Scientist: The binder covers a strand of the target, its neighbouring loops and a hydrophobic helical patch. The target is an acyl-CoA thioesterase from a Chloroflexota bacterium: MTIEKSKFFTQLRVRFAETDLQGHVFFGNYLIYFDEALTQYQHAIGVTFQDLLNAGVDMFYIRSECEYKSRAFFEDVLNVHARVGSIGNSSITFEFAAIKAHNDELVATGKIVAVIIDPQTKKPTRVPEAFRDAIAKYENQNS

The starting 65-residue minibinder is: SDPYAIRRLRIFIEQPGKPEQSVVIIADPDDEDYKGLPLDEVLELHKANAAFHGVPVRIEVEPLN

Modelled complex:
Amino acid sequence: MTIEKSKFFTQLRVRFAETDLQGHVFFGNYLIYFDEALTQYQHAIGVTFQDLLNAGVDMFYIRSECEYKSRAFFEDVLNVHARVGSIGNSSITFEFAAIKAHNDELVATGKIVAVIIDPQTKKPTRVPEAFRDAIAKYENQNS
Amino acid sequence: SDPYAIRRLRIFIEQPGKPEQSVVIIADPDDEDYKGLPLDEVLELHKANAAFHGVPVRIEVEPLN
């Protein structure tokens, strides 16, 4: 199943500072877009990064990947889709797609692999039930 | 090896103490961005763009498949 469109997305307009010498979005900037989309996804499901810290756990990215598909330019509007692809015991894989709003052209796809860490021991720990429940509730609801 | 063959580029963003970050780009010499450039110049293009943004990178050239 293609991740291209998911229930959640956040919208952005490409800024000039985000473009490279050829006038397209710099390839590394998609990783920043995906990180922001993850942050907004957590707000939407009601379990922010701060909520995790308050619950006594931390979330650490162990890998971020992007696959560059096509160009986006200054002032293009991108819908950056995000979802949870899988949840392990201590890990969560988030999946992303950046899509031009005006014609649905896929610009980039990505993944962020995160691990839940006990901040006292610095070791992986179980993804909190509240986080699992919030994800399941969000992904199973019709919009 | 053909400097104009289609290649997959894996670009690693190398920041000490940070998680692994990578971007995959298919370098097609017929693409508008690469037309007429051999592989070594395509690599320099991506390195220049990364340097312009202050992002340290290493690029591995991989088989297309």
């Amino acid at each position: 199943m293609t991740i291209e469109k998911s229930k959640f997305f956040t919208q952005l307009r490409v800024r000039f500072a985000e473009t490279d010498l050829q006038g397209h979005v710099f390839f590394g900037n998609y990783l920043i877009y995906f990180d922001e989309a993850l942050t907004q996804y957590q707000h939407a499901i009601g379990v922010t990064f701060q909520d995790l810290l308050n619950a006594g756990v931390d979330m650490f990215y162990i890998r971020s990947e992007c696959e560059y598909k096509s160009r986006a330019f200054f002032e293009d509007v991108l819908n950056v889709h995000a979802r949870v692809g899988s949840i392990g015991n201590s890990s969560i894989t988030f999946e992303f797609a950046a899509i031009k709003a005006h014609n649905d052209e896929l610009v980039a796809t990505g993944k962020i692999v995160a691990v839940i860490i006990d901040p006292q021991t610095k070791k992986p720990t179980r993804v909190p039930e509240a986080f699992r429940d919030a994800i399941a509730k969000y992904e199973n609801q019709n919009s | 090896s053909d400097p104009y063959a289609i290649r997959r580029l894996r670009i690693f963003i190398e920041q000490p103490g940070k998680p692994e970050q990578s971007v995959v780009i298919i370098a097609d010499p017929d693409d508008e961005d690469y037309k007429g450039l051999p592989l070594d110049e395509v690599l320099e293009l991506h390195k220049a763009n990364a340097a312009f943004h202050g992002v340290p990178v290493r690029i591995e050239v991989e088989p297309l498949n």

Colleague: All structures and binding outcomes here are computed, not measured. Each design alters the working design, the best so far, which stays unless I say otherwise.

Scientist: In the binder's helix, His46 grazes target Phe27, while His53 contacts target Glu18 and Phe26 and hydrogen-bonds to Thr19's backbone. Does His46Leu with His53Arg enhance affinity?

Colleague: No, predicted affinity is diminished. Leu46 rests on Phe27, but Arg53 trades the Thr19 bond for one to Glu18's backbone, perhaps fitting that loop less well.

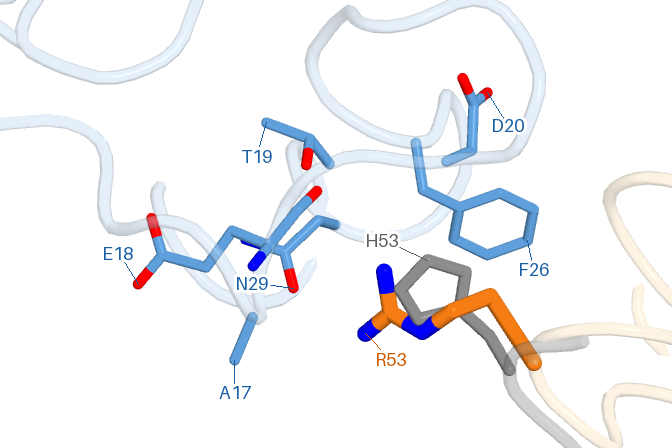
His53Arg near Glu18, Thr19 and Phe26, with the old side chain gray, the new orange and target residues blue. Only one of the repeated predictions is pictured each time, with dashes for its possible hydrogen bonds; the discussion ignores those that don't recur across predictions.

Scientist: Helix residue Ala48 brushes target Leu21. If Ala48Gly and His53Ser were the only differences, would binding remain the same?

Colleague: No, it is predicted to fall sharply. Gly48 has no steady contact, Ser53 keeps only Phe26, and binder Asn49 loses its hold on Leu21 and Phe26. Serine probably lacks reach, and glycine may loosen the helix.

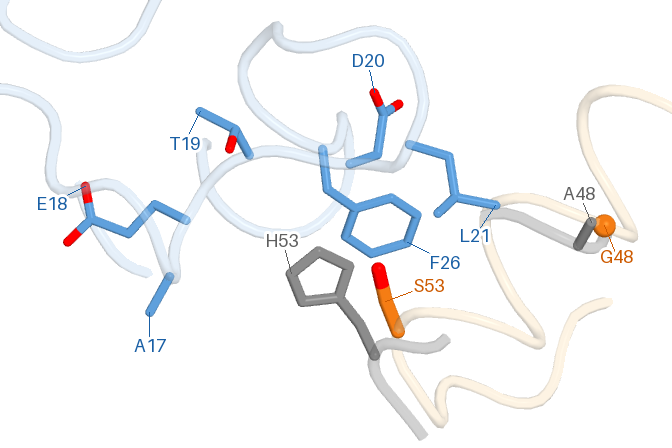
His53Ser and Ala48Gly near target Thr19, Leu21 and Phe26.

Scientist: Strand residue Val23 sits against target Phe27, Leu31 and Cys66, and helix residue Leu45 against target Gln22. Do Val23Tyr and Leu45Ile weaken or strengthen association?

Colleague: They weaken it greatly in the prediction, which finds no reliable arrangement. Tyrosine may be too bulky there.

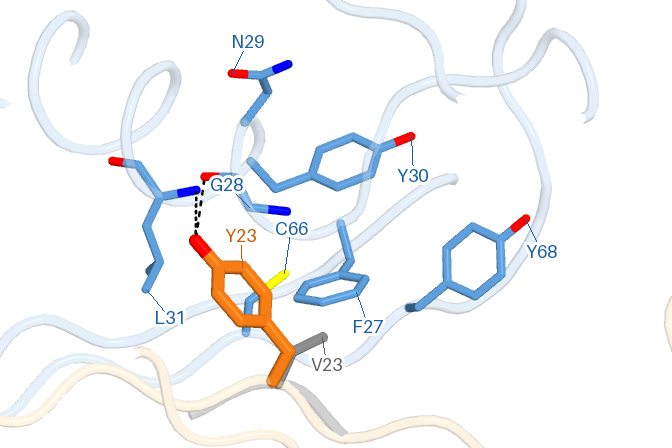
Val23Tyr near target Phe27, Leu31 and Cys66.

Scientist: In the binder's loops, Glu20 bonds backbone to backbone with target Ser64, and Glu32 skims target Arg71. Your estimate for Glu20Met with Glu32Trp?

Colleague: Weaker binding, by this estimate. Met20 keeps the bond and adds target Arg63, and Trp32 reaches target Phe73. Removing acids near arginines might outweigh that packing.

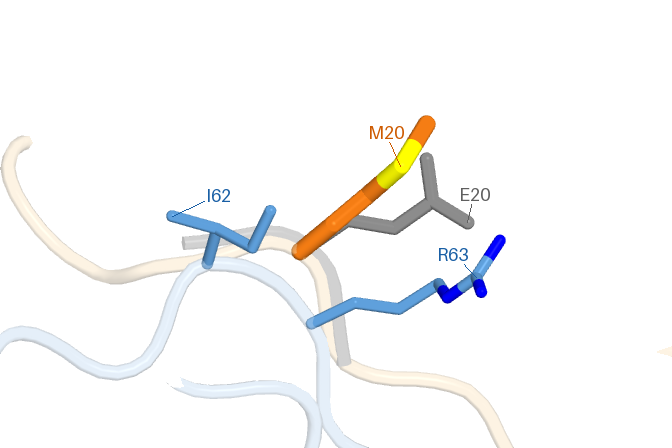
Glu20Met near target Ile62 and Arg63.

Scientist: Helix residue Phe52 leans on target Leu21. Does Glu20Arg with Phe52Tyr improve or worsen binding?

Colleague: It worsens predicted binding greatly. Arg20 moves to target Phe60 and Tyr61, and Tyr52 to target Ala17 and Glu18, suggesting that the binder slips out of position.

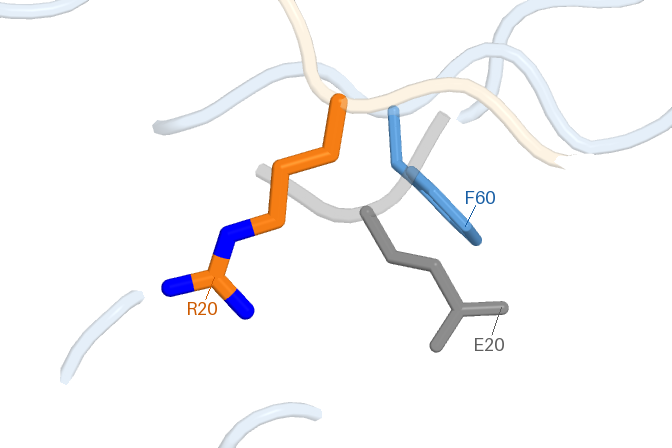
Glu20Arg near target Phe60, with the old binder laid onto the new pose.

Scientist: Helix residue Asn49 touches target Asp20 and Phe26 and hydrogen-bonds to Gln22 and Leu21's backbone. Does Asn49Ala with Glu20Asp enhance affinity?

Colleague: No, predicted affinity is much diminished, with no dependable pose. Alanine cannot make those side-chain bonds, a plausible cause.

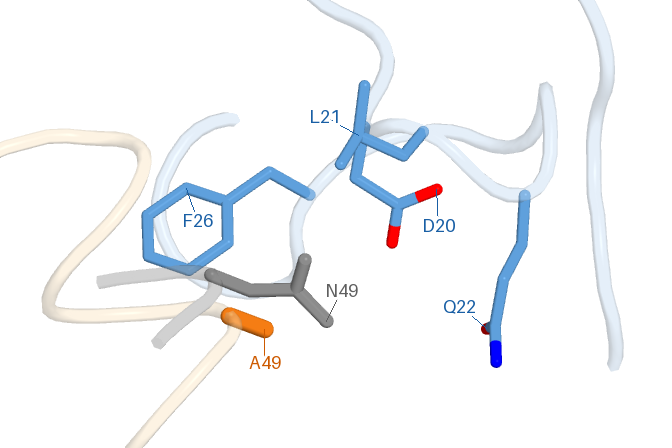
Asn49Ala near target Asp20, Leu21, Gln22 and Phe26.

Scientist: Binder Ser22 pairs its backbone with target Ser64 and Cys66. With only Ser22Glu and Val23Ala, would binding hold?

Colleague: No, modelled binding drops steeply. Glu22 keeps the pairing and forms a salt bridge with target Arg63, but approaches like-charged Glu65. Ala23 loses Leu31 and Cys66, probably leaving a gap.

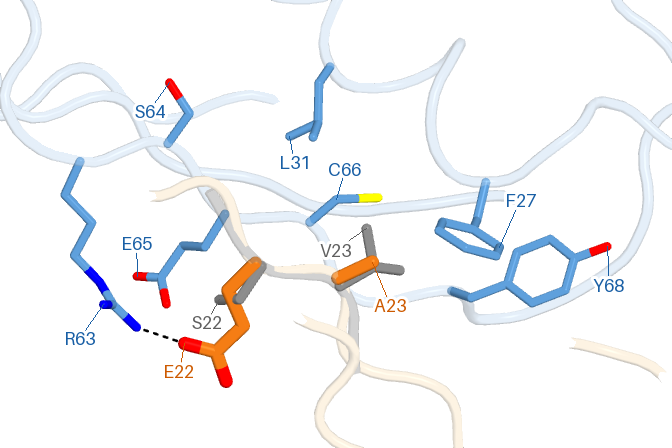
Ser22Glu and Val23Ala near target Leu31, Arg63, Glu65 and Cys66.

Scientist: Phe52 contacts target Leu21, while Val57, on the binder's third strand, has no steady partner. Do Phe52Met and Val57Ile weaken or strengthen association?

Colleague: They are predicted to strengthen it, and this becomes the working design. Met52 covers target Asp20 and Leu21, Ile57 reaches Phe27, and binder Asn49 gains a hydrogen bond to Asp20. Flexible methionine may follow the loop better, though either swap could be responsible.

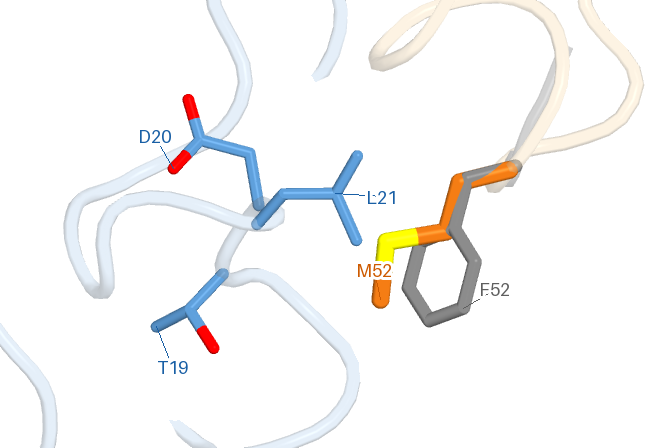
Phe52Met near target Thr19, Asp20 and Leu21.

Scientist: Neither loop residue Asp2 nor helix residue Leu43 steadily touches the target. Your estimate for Asp2Glu with Leu43Ile?

Colleague: Stronger binding, by this estimate, so both enter the working design. Neither new residue makes steady contact, and mixed gains and losses elsewhere leave the improvement unexplained.

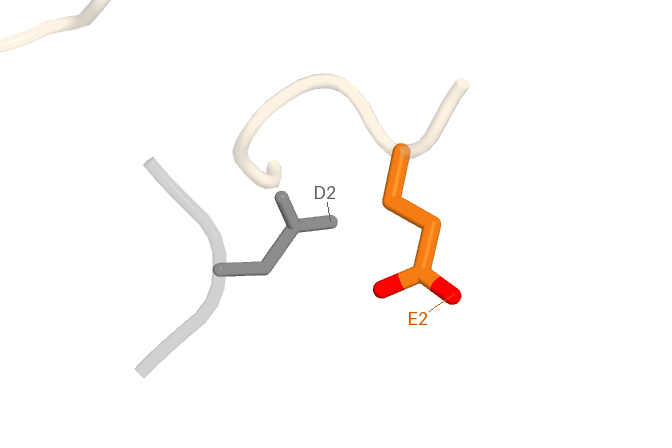
Asp2Glu, with the old binder laid onto the new pose and no target residue close enough to draw.

Scientist: Helix residue Ala50 lies against target Phe26, and Glu32 skims target Arg71. Does Glu32Asn with Ala50Arg improve or worsen binding?

Colleague: Predicted binding is far worse, and no convincing pose emerges. Long, charged arginine may not fit where a methyl group meets the ring.

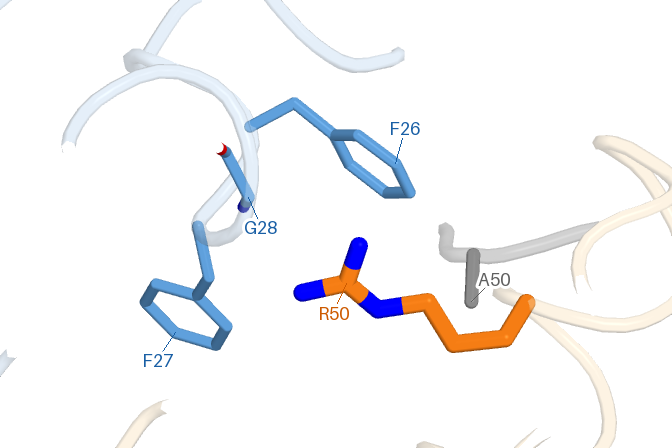
Ala50Arg near target Phe26, Phe27 and Gly28.

Scientist: Loop residue Pro19 rests on target Tyr61 and Ile62. Does Pro19Gly with Val23Ala enhance affinity?

Colleague: No, computed affinity is greatly diminished. Gly19 hardly reaches either partner, and Ala23 again keeps only Phe27, so both probably give up useful hydrophobic packing.

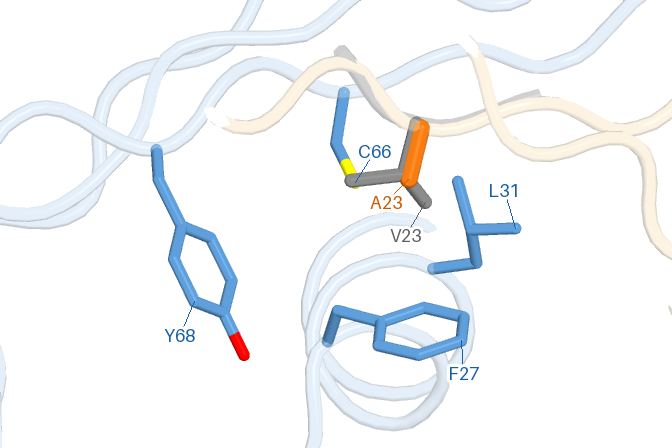
Val23Ala near target Phe27, Leu31 and Cys66.

Scientist: Strand residue Ile25 contacts target Phe27 and Tyr68. If Ile25Val and Glu32Ser were the only differences, would binding stay the same?

Colleague: No, a large decrease is predicted. Val25 keeps Tyr68 but loses Phe27, while Ser32 still skims Arg71. Isoleucine's extra carbon may be needed to span both rings, though the lost charge could matter too.

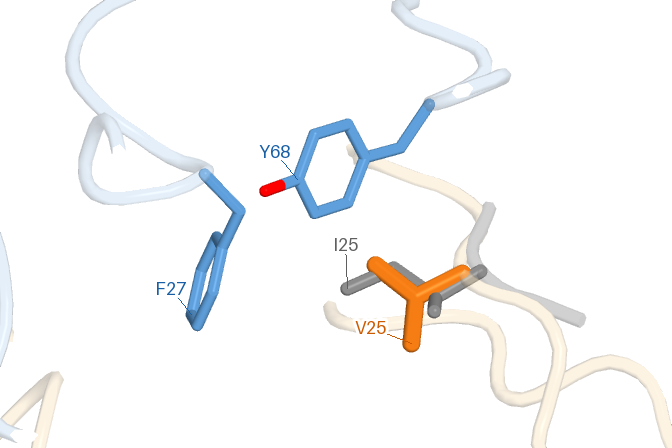
Ile25Val near target Phe27 and Tyr68.

Scientist: Asn49 hydrogen-bonds to the target's Leu21 and Gln22. Does Asn49Asp with Val23Ala weaken or strengthen association?

Colleague: It weakens it greatly in the model. Asp49 loses both bonds and sits near negative target Asp20, which likely repels it. Ala23 again loses packing, so the causes are entangled.

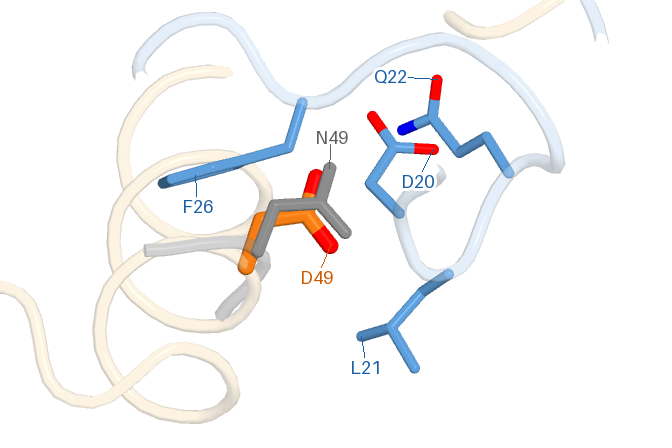
Asn49Asp near target Asp20, Leu21 and Gln22.

Scientist: Leu45 contacts target Gln22, and His46 grazes target Phe27. Your estimate for Leu45Met with His46Phe?

Colleague: Much weaker binding, by this estimate. Met45 keeps Gln22 and Phe46 settles against Phe27, so the contacts don't explain it.

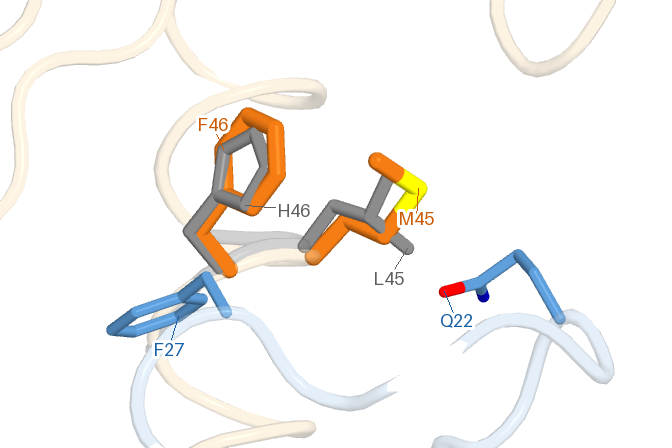
Leu45Met and His46Phe near target Gln22 and Phe27.

Scientist: Ile13, on the binder's first strand, brushes target Gly28 and Leu31. Does Ile13Leu with Val23Phe improve or worsen binding?

Colleague: It worsens predicted binding considerably. Leu13 only skims Phe27, while Phe23 keeps valine's partners and adds Gly28. The ring may crowd the target's helix.

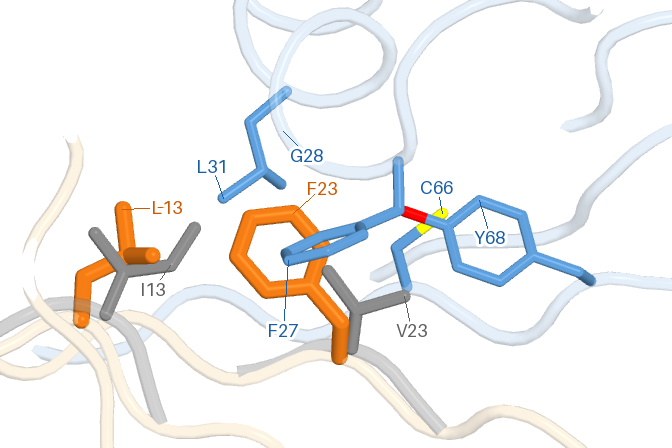
Val23Phe and Ile13Leu near target Phe27, Gly28 and Leu31.

Scientist: Ser22 pairs with the target's strand, and Val23 occupies the hydrophobic patch. Does Ser22Val with Val23Ala enhance affinity?

Colleague: No, predicted affinity falls a long way. Val22 preserves the backbone bonds, but Ala23 loses Leu31 and Cys66. That recurring loss makes alanine the likelier cause.

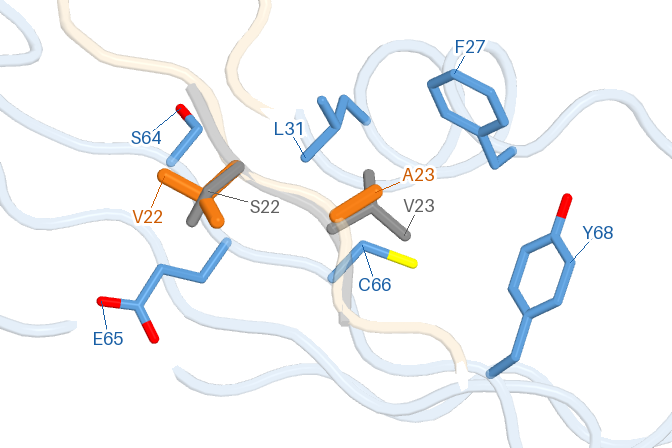
Ser22Val and Val23Ala near target Leu31, Ser64 and Cys66.

Scientist: Glu20 now touches target Arg63 besides bonding to Ser64, and Ile13 brushes Gly28 and Leu31. With only Ile13Leu and Glu20Pro, would binding remain the same?

Colleague: No, it is predicted to increase, giving a new working design. Leu13 nestles against Leu31, and Pro20 loses Arg63 but keeps the Ser64 bond. Proline may stiffen the loop for pairing. Leu13's presence here also suggests that Phe23 caused their earlier decline.

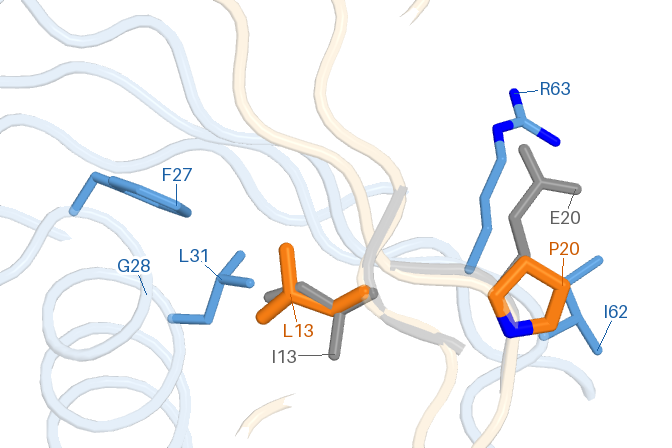
Glu20Pro and Ile13Leu near target Leu31, Ile62 and Arg63.

Scientist: Strand residue Gln21 shares target Leu31 with Val23. Do Gln21Val and Val23Trp weaken or strengthen association?

Colleague: They weaken modelled association greatly. Trp23 adds Gly28 and a hydrogen bond to Phe27's backbone, but Val21 shifts to Ser64 and binder Leu13 loses Leu31. Tryptophan probably displaces its neighbours.

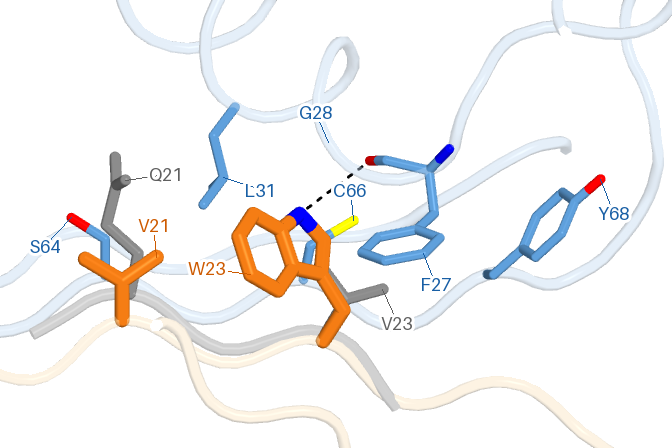
Val23Trp and Gln21Val near target Phe27, Leu31 and Ser64.

Scientist: Pro19 rests on target Tyr61 and Ile62, and Gln21 on Leu31. Your estimate for Pro19Glu with Gln21Ser?

Colleague: Binding is preserved, by this estimate, and the working design stays. Glu19 keeps proline's partners, adds Arg63 and hydrogen-bonds to Ser64, while Ser21 trades Leu31 for Ser64. Gains and losses may cancel.

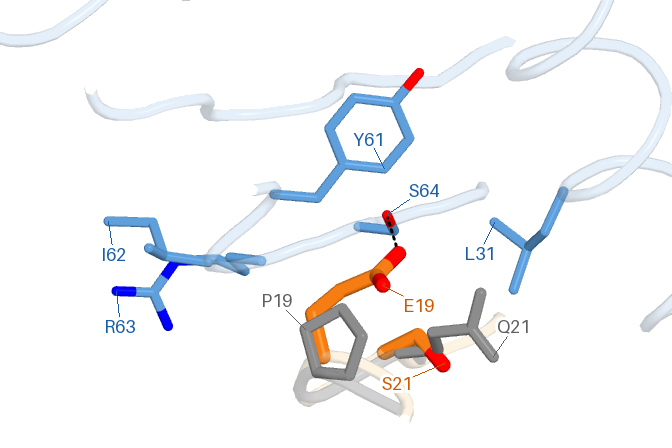
Pro19Glu and Gln21Ser near target Leu31, Tyr61, Ile62 and Ser64.

Scientist: Which design comes out best?

Colleague: The one carrying Asp2Glu, Ile13Leu, Glu20Pro, Leu43Ile, Phe52Met and Val57Ile. It has a confidently modelled interface and far better predicted binding than the start: SEPYAIRRLRIFLEQPGKPPQSVVIIADPDDEDYKGLPLDEVIELHKANAAMHGVPIRIEVEPLN

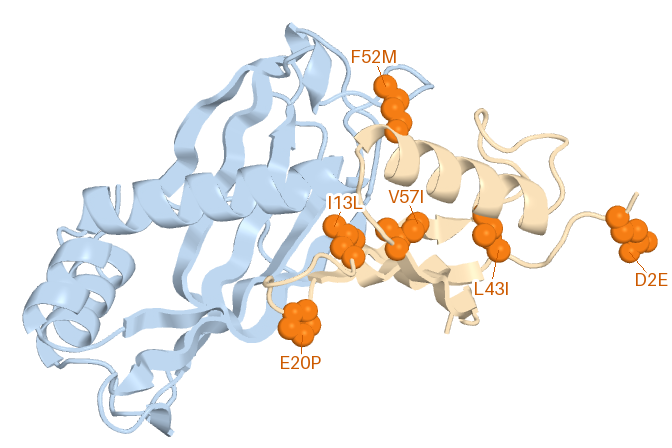
The final complex, with the target pale blue, the binder pale orange and changed side chains as orange spheres.

Scientist: What does this target want from a binder?

Colleague: The predictions favor a strand whose backbone, at binder positions 20, 22 and 24, pairs with target Ser64, Cys66 and Tyr68, with proline suiting position 20. Aliphatic side chains at binder 11, 13, 23 and 25 cover the patch around target Phe27 and Leu31, with valine at 23 and isoleucine at 25 apparently the right sizes.

In the binder's helix, they favor neutral, hydrogen-bonding Asn49 and His53, small Ala50 and flexible Met52 against the target loop from Glu18 to Phe26. At the edges, binder Asp31 and Asp33 form salt bridges with target Arg71, and binder Arg8 with target Glu67.

Swaps always come in pairs, so individual effects remain inferences. Still, the predictions argue against alanine or aromatics at binder 23, alanine or an acid at 49, arginine at 50, large hydrophobes at 46 and replacing His53.